An exposed isoleucine, lying beside a pair of aspartates on one helix, marks the site that this nanobody is designed to cover. The target is a putative transcription regulator containing a helix-turn-helix domain.

Target sequence: MATRTAPLTRYMELVAAFPLRPLRSEAQLDRAIKVVDGLIDQAKRTKDEEDYLDVLGTLIEGYEEVHHPMGEVSGIGMLIHLMEARGVNQAGVSQGASLPLSTVSEILAGKRKLNVKHIKALSRFFKVAPGLFIDQQ

Starting nanobody: QVQLVESGGGLVRTGGSLRLSCAASGSGVRIYRAKWYRQAPGLQREWIATIRYDGSVTYASSVEGRFTGSRENEETVYLYLNNLEPEDTAVYYCEVVLRPSFKTYWGQGTQVTVSS

In silico complex, binder last:
Amino acid sequence: MATRTAPLTRYMELVAAFPLRPLRSEAQLDRAIKVVDGLIDQAKRTKDEEDYLDVLGTLIEGYEEVHHPMGEVSGIGMLIHLMEARGVNQAGVSQGASLPLSTVSEILAGKRKLNVKHIKALSRFFKVAPGLFIDQQ
Amino acid sequence: QVQLVESGGGLVRTGGSLRLSCAASGSGVRIYRAKWYRQAPGLQREWIATIRYDGSVTYASSVEGRFTGSRENEETVYLYLNNLEPEDTAVYYCEVVLRPSFKTYWGQGTQVTVSS
């Protein structure tokens, strides 16, 4: 009598097809994205599929945090974006936010970190939520 | 509590252009994938475009070459509507999948009206 293979649960079928391991390359990320897309394209998902997707999503976020850290770049990037969108140069930011020009220059060059005082001044000047300048915890 | 806000709709003449936006608000949410749909009165909802995780966009044949989808940042996508025709008149909706939860959300819609 030949050995019979027991049916896998849906969760274990997904694990067998794409194991839940740390992602270490763009190629692995691309494959993970294809798996996610397949699951989210379904009209409905089973609990097993939701559980698998939750874990895979955590692995994707872990990869992204290493390769696209939000903190330092996000705050400076947002300042640059607002300056471009509003047509304001460094001198304009310095005057409007009441910050020394050297402070604005150093922040944009990455030589000085944004602090609470800077964030309050910039958010008031640009009329945006302070959270736009805050590094993600 | 996630909210999606579509904007940019309005009244425009034939041949005109509009830019629609869809912005997700909420703590720590980022757009994984966005789709644009439209629904004209008395018709079924029509898929228009899919903006994928890598920023690539696919289009329905009815709008290809005239509409352009793009990702502005992690929370916002656009749909540029060019060379508009009266048959493009519809309510336009965005459907987004947000990460890390991968849950799907729909906006309330924005009206586009194209006059002759």

All structures and binding changes here are predictions of a computational model, not observations. Numbering is sequential along each chain and follows no antibody scheme. Mutated residues belong to the binder, and the partners they touch belong to the target. Each variant is built on and compared with the reference, the best design so far.

Consider Tyr32 to Phe in CDR1 and Phe102 to Arg in CDR3. Tyr32 lies against Ile33, Val36, Asp37 and Ile40, hydrogen bonding to Asp37 and the Ile33 backbone, while Phe102 covers Val36, Leu53 and Gly57. Predicted affinity is greatly lowered, and no reliable pose emerges. Removing a bonding hydroxyl and placing charge on a nonpolar patch could both contribute.

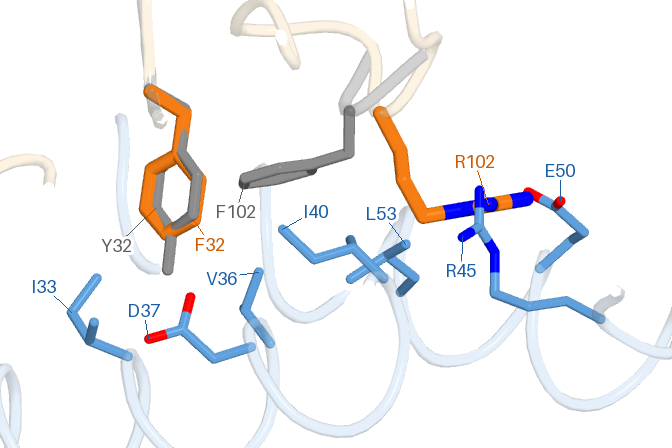
Tyr32 to Phe and Phe102 to Arg near target Asp37 and Leu53, with old side chains gray, new ones orange and target residues blue. Throughout, dashed lines are the polar contacts of just the one model drawn; a bond that most other predictions lack is treated as absent in the text.

Tyr32 to Leu alters the same tyrosine, and Arg99 to Glu, in CDR3, replaces a salt-bridge partner of Glu61. This binder is predicted to underperform the reference. Leu32 reaches only Ile33 and Val36, and Glu99 sits near the target's Glu64, suggesting lost hydrogen bonds compounded by repulsion.

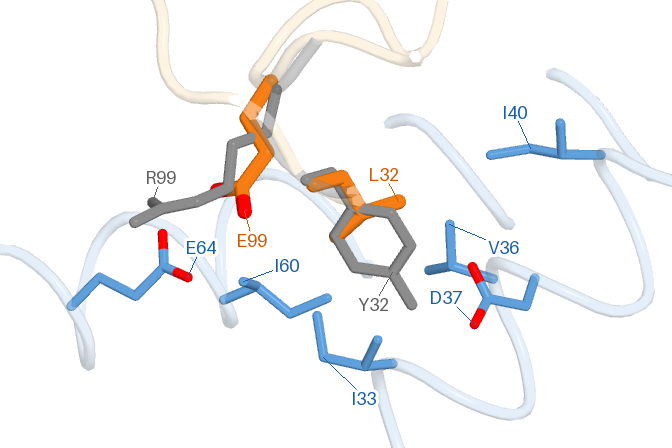
Tyr32 to Leu and Arg99 to Glu, with target Ile33, Val36 and Glu64.

Arg33, in CDR1, rests on Ile40 and pairs with Asp41, while Tyr53, in CDR2, touches Ile33 and hydrogen bonds to Glu64. For Arg33 to Asp with Tyr53 to Asp, computed binding is lower. The binder adopts a different pose, with Asp33 near Asp41 and Asp53 only grazing Arg112 and Asn115. Added carboxylates probably suit this acidic surface poorly.

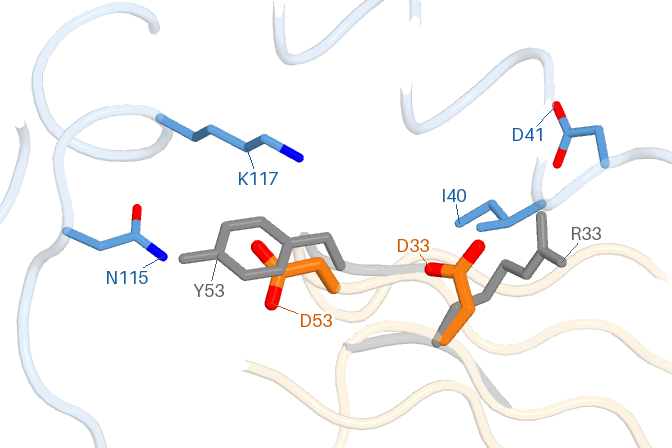
Arg33 to Asp and Tyr53 to Asp, with target Ile40, Asp41 and Asn115.

Arg30 to Lys and Arg33 to Pro replace CDR1 residues paired with Glu61 and Asp41, respectively. The prediction is a much worse binder, which cannot be placed with confidence. Lysine keeps its charge, but proline cannot form a salt bridge and may distort the loop.

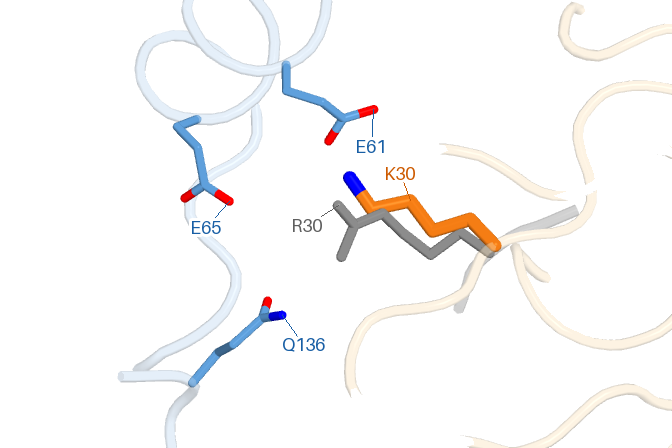
Arg30 to Lys, with target Glu61 and Glu65.

Tyr53 to Met and Phe102 to Leu replace the ring touching Ile33 and Glu64 and the ring covering Val36, Leu53 and Gly57. In the model, this variant performs better than the reference and replaces it. Met53 contacts Leu29 and Ile33, and Leu102 keeps the partners of Phe102. The binder also gains salt bridges from Arg33 to Asp37 and from Lys35 to Asp41, so the aliphatic side chains may let it seat more closely.

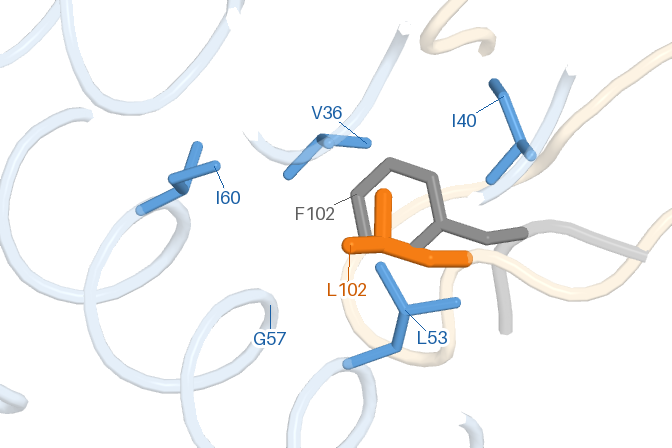
Phe102 to Leu, with target Val36, Leu53 and Gly57.

Consider next Arg33 to Trp and Arg99 to Glu. In the new reference, Arg33 bridges Asp37 and Asp41, and Arg99 bridges Glu61 and Glu64. Modelled affinity falls sharply, and the pose is uncertain. Both acidic pairs lose an arginine partner, and one probably faces repulsion as well.

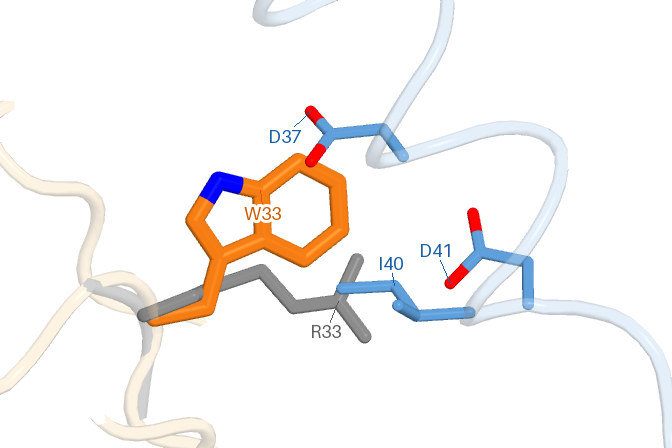
Arg33 to Trp, with target Asp37, Ile40 and Asp41.

Tyr32 to Ile and Arg33 to Ile change the neighbours that share Asp37 and Ile40. The resulting binder is expected to fall far short of the reference and has no dependable pose. Isoleucine offers nonpolar surface but cannot bond to the aspartates, which may explain the loss.

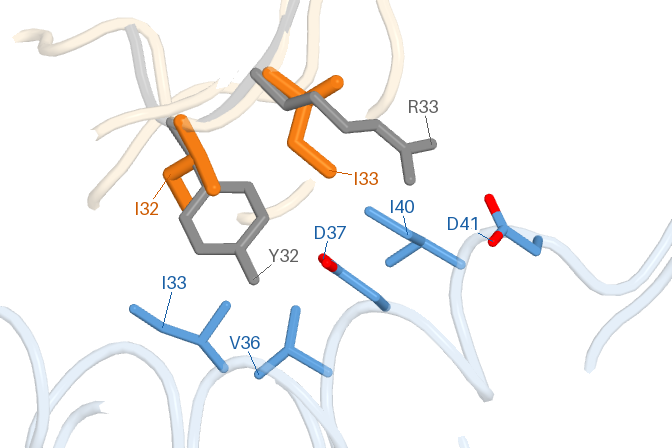
Tyr32 to Ile and Arg33 to Ile, with target Ile33, Asp37, Ile40 and Asp41.

Arg30 pairs with Glu61 and touches Met70, while Arg33 holds the two aspartates. For Arg30 to Asn with Arg33 to Lys, predicted binding is much lower. The placement is unreliable, so it is unclear whether losing one charge or reshaping the other matters more.

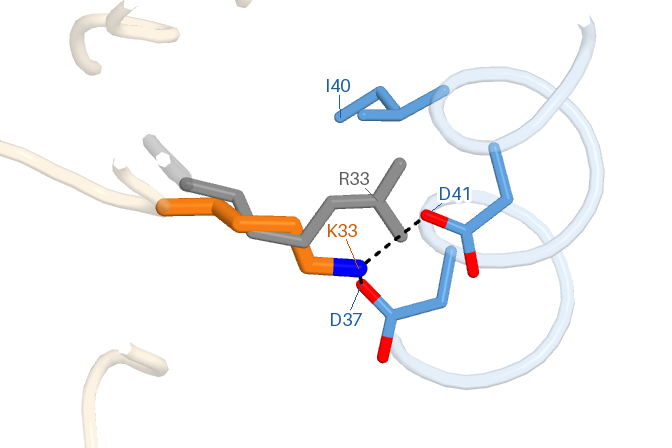
Arg33 to Lys, with target Asp37, Ile40 and Asp41.

Arg33 to Tyr again replaces the partner of the aspartates, and Leu102 to Pro replaces the cover over Val36, Leu53 and Gly57. The computed result is a far worse binder with no settled pose. Tyrosine lacks the positive charge, and proline probably fills the patch poorly while constraining CDR3.

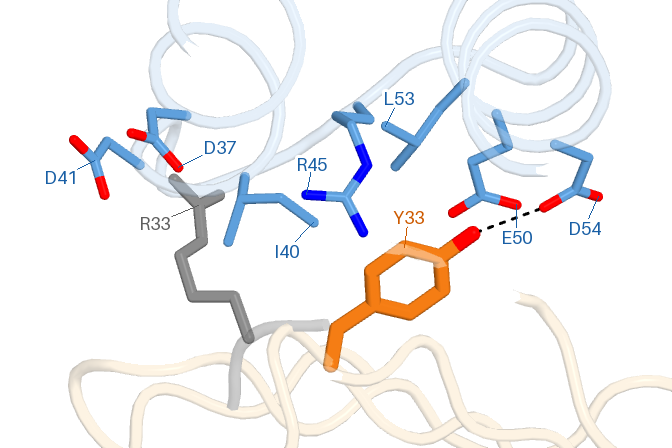
Arg33 to Tyr, with target Asp37, Ile40 and Asp41.

Arg33 to Lys and Arg99 to Lys conserve the charges facing the aspartate and glutamate pairs. Against the target, this variant is predicted to perform far worse than the reference. Lys33 retains both salt bridges, but Lys99 hardly reaches Glu61 and Glu64, and in the shifted pose Met53 leaves Leu29. Charge alone seems insufficient, perhaps because lysine lacks the reach and broad bonding group of arginine.

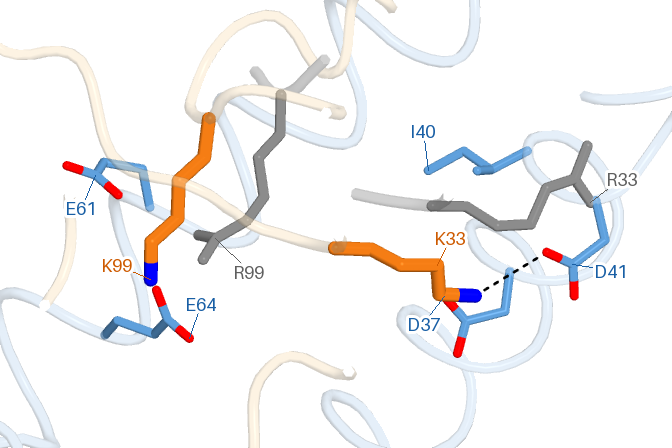
Arg33 to Lys and Arg99 to Lys, with target Asp37, Asp41, Glu61 and Glu64.

Consider Arg30 to Tyr and Arg99 to Met, which replace both arginines paired with Glu61, the first also touching Met70 and the second Glu64. Predicted affinity is raised, and the variant becomes the reference. Tyr30 leans on Glu64 and hydrogen bonds to it, Met99 lies against Ile60 and Glu61, and the binder's Pro100 gains contact with Thr58. Nonpolar packing on this helix apparently can outweigh exposed salt bridges, though the two mutations cannot be credited separately.

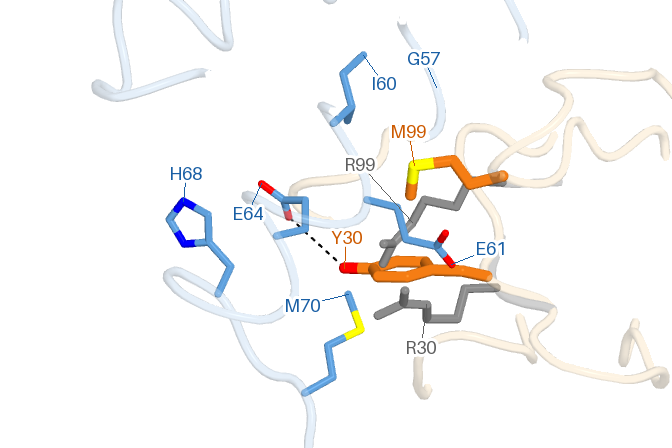
Arg30 to Tyr and Arg99 to Met, with target Ile60, Glu61 and Glu64.

Tyr32 to Trp and Arg33 to Tyr change the residues bonded to Asp37, the Ile33 backbone and Asp41. In the model, this binder trails the reference by a wide margin and finds no convincing pose. The larger rings may crowd the helix without reproducing those bonds.

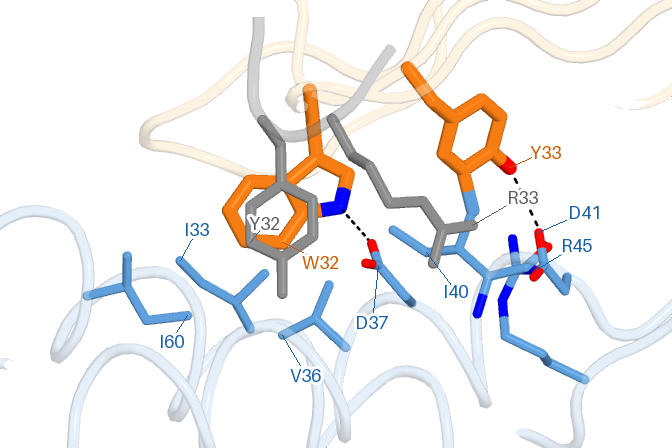
Tyr32 to Trp and Arg33 to Tyr, with target Ile33, Asp37, Ile40 and Asp41.

Tyr32 bonds to Asp37 and the Ile33 backbone, and Met53 now spans Leu29, Ile33, Ile60 and Glu64. For Tyr32 to Phe with Met53 to Val, expected binding is much lower. Phe32 preserves the packing without the hydrogen bonds, Val53 reaches only Ile33 and Glu64, and the binder's Tyr30 loses its bond to Glu64. Both the missing hydroxyl and the shorter side chain plausibly contribute.

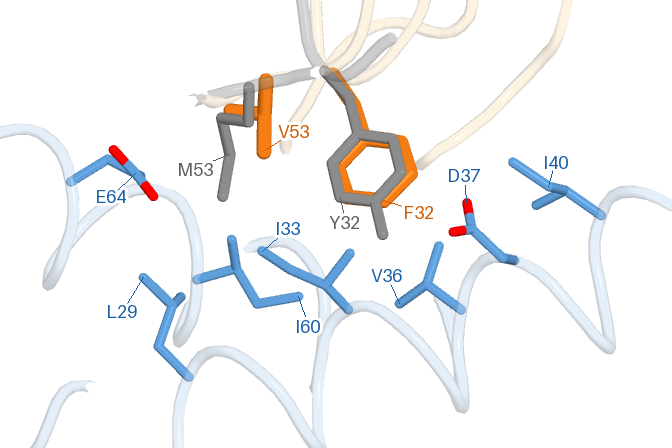
Tyr32 to Phe and Met53 to Val, with target Leu29, Ile33, Asp37 and Ile60.

Gly28 to Ser changes a CDR1 residue that only brushes Glu61, and Met99 to Leu changes one resting on Ile60 and Glu61. The prediction is a better binder, which is carried forward as the reference. The pose shifts and Leu99 adds Gly57 to its partners, perhaps fitting the hollow that glycine leaves on the helix. Ser28 makes no lasting contact, although an effect on loop shape remains possible.

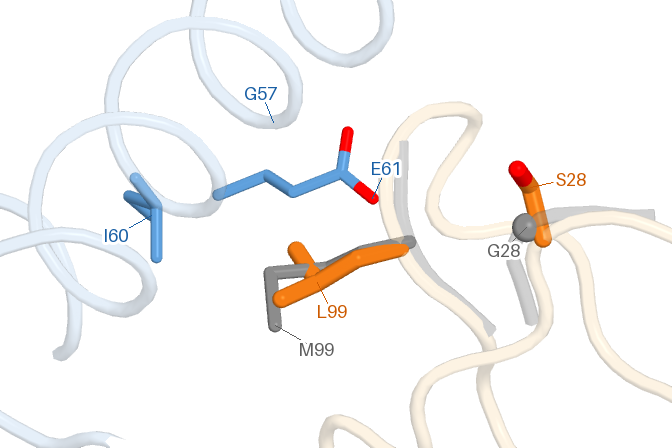
Met99 to Leu and Gly28 to Ser, with target Gly57, Ile60 and Glu61.

Tyr30 to Val and Tyr32 to Phe replace the tyrosines bonded to Glu64 and to Asp37 and the Ile33 backbone. This variant is computed to perform far worse than the reference. Val30 loses steady contact, Phe32 again packs without bonding, and the shifted binder loses contacts with Thr58 and Met70. The hydroxyls probably help fix its position.

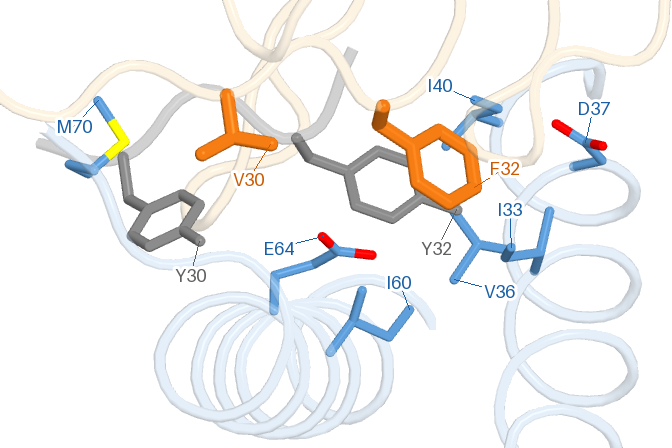
Tyr30 to Val and Tyr32 to Phe, with target Ile33, Asp37 and Glu64.

Consider Tyr30 to Arg and Leu102 to Phe, which restore the starting residues opposite Glu64 and over Val36, Leu53 and Gly57. Modelled affinity is lowered. Arg30 bridges Glu61 and Glu65 and bonds to the His68 backbone, and Phe102 additionally reaches Ile40. However, the pose shifts, parting the binder's Val97 from Ile40 and its Leu99 from Gly57. The new contacts may not repay that lost packing.

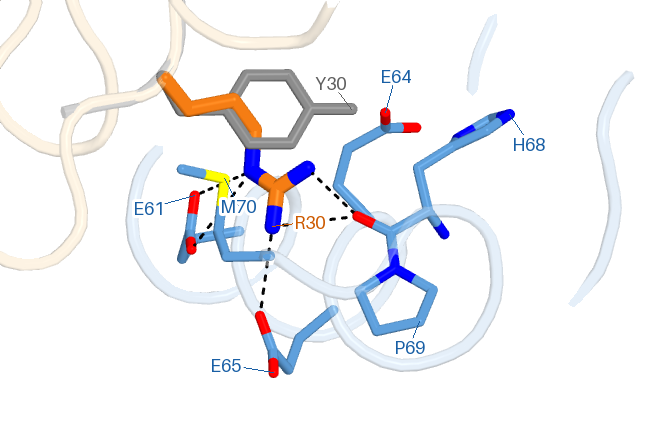
Tyr30 to Arg, with target Glu61, Glu64, Glu65 and His68.

Asp54 to Tyr alters a CDR2 residue with no stable contact, and Leu99 to Ile alters the one covering Gly57, Ile60 and Glu61. This binder is predicted to underperform the reference greatly. Tyr54 reaches Leu29 and bonds to Glu64, but Ile99 keeps only Glu61, and Met53 slips off Ile33 as the pose moves. Branching close to the backbone may keep isoleucine from fitting where leucine does.

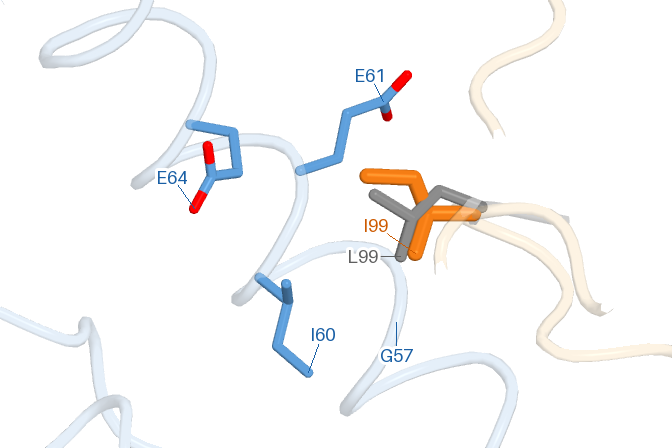
Leu99 to Ile, with target Gly57, Ile60 and Glu61.

Neither Asp54 nor Ser56 in CDR2 touches the target consistently. For Asp54 to Tyr with Ser56 to Ile, predicted binding is lower. Tyr54 meets Leu29, Glu64 and Pro69, while Ile56 merely skims Lys111. The pose shifts, and the binder's framework residues Arg71 and Glu74 leave Met70. The added bulk may displace the binder, though the contacts do not clearly explain the result.

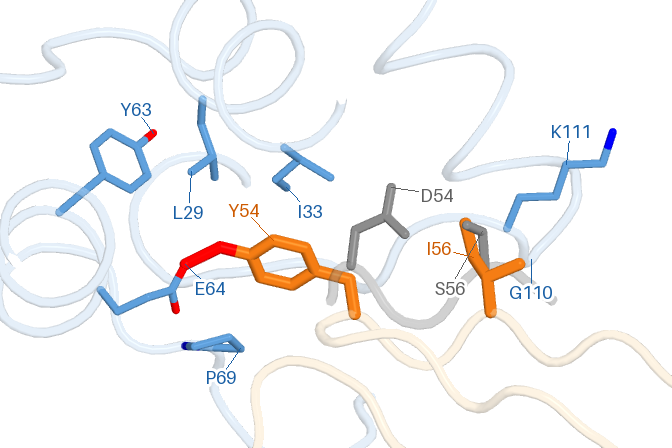
Asp54 to Tyr and Ser56 to Ile, with target Leu29, Glu64, Pro69 and Lys111.

The best design overall carries Gly28 to Ser, Arg30 to Tyr, Tyr53 to Met, Arg99 to Leu and Phe102 to Leu. It is predicted to bind far better than the starting nanobody, with a confidently modelled interface.

Final nanobody: QVQLVESGGGLVRTGGSLRLSCAASGSSVYIYRAKWYRQAPGLQREWIATIRMDGSVTYASSVEGRFTGSRENEETVYLYLNNLEPEDTAVYYCEVVLLPSLKTYWGQGTQVTVSS

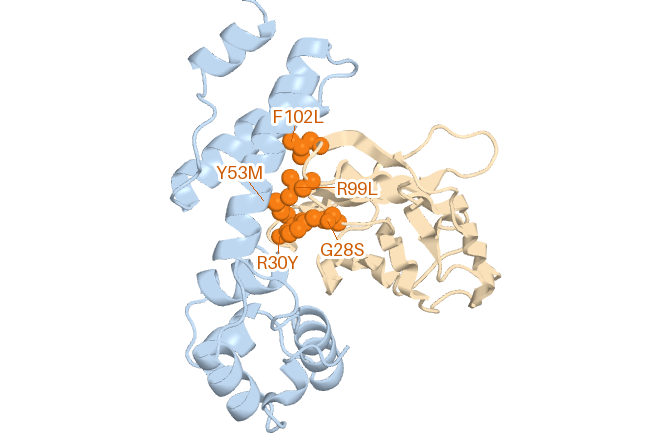
The final complex, with the target pale blue, the binder pale orange and side chains that differ from the start as orange spheres.

On the binder, the predictions favor Tyr32 and Arg33 against the target helix bearing Ile33, Asp37, Ile40 and Asp41, where they combine packing with hydrogen bonds and salt bridges. Every variant that changes either fares worse, although each carries a second mutation. They also favor aliphatic side chains with the right reach: Met53 on Ile33 and Ile60, Leu99 on Gly57 and Ile60, and Leu102 on Val36, Leu53 and Gly57, supported by the binder's Val97 and Pro100. Near the target's Glu61 and Glu64, Tyr30 with a nonpolar residue at binder position 99 is preferred to two arginines. The predictions argue against carboxylates facing the acidic surface, proline at binder positions 33 and 102, beta-branched residues at 30, 32, 53 and 99, and extra bulk at 54 that adds contacts while the rest of the binder shifts.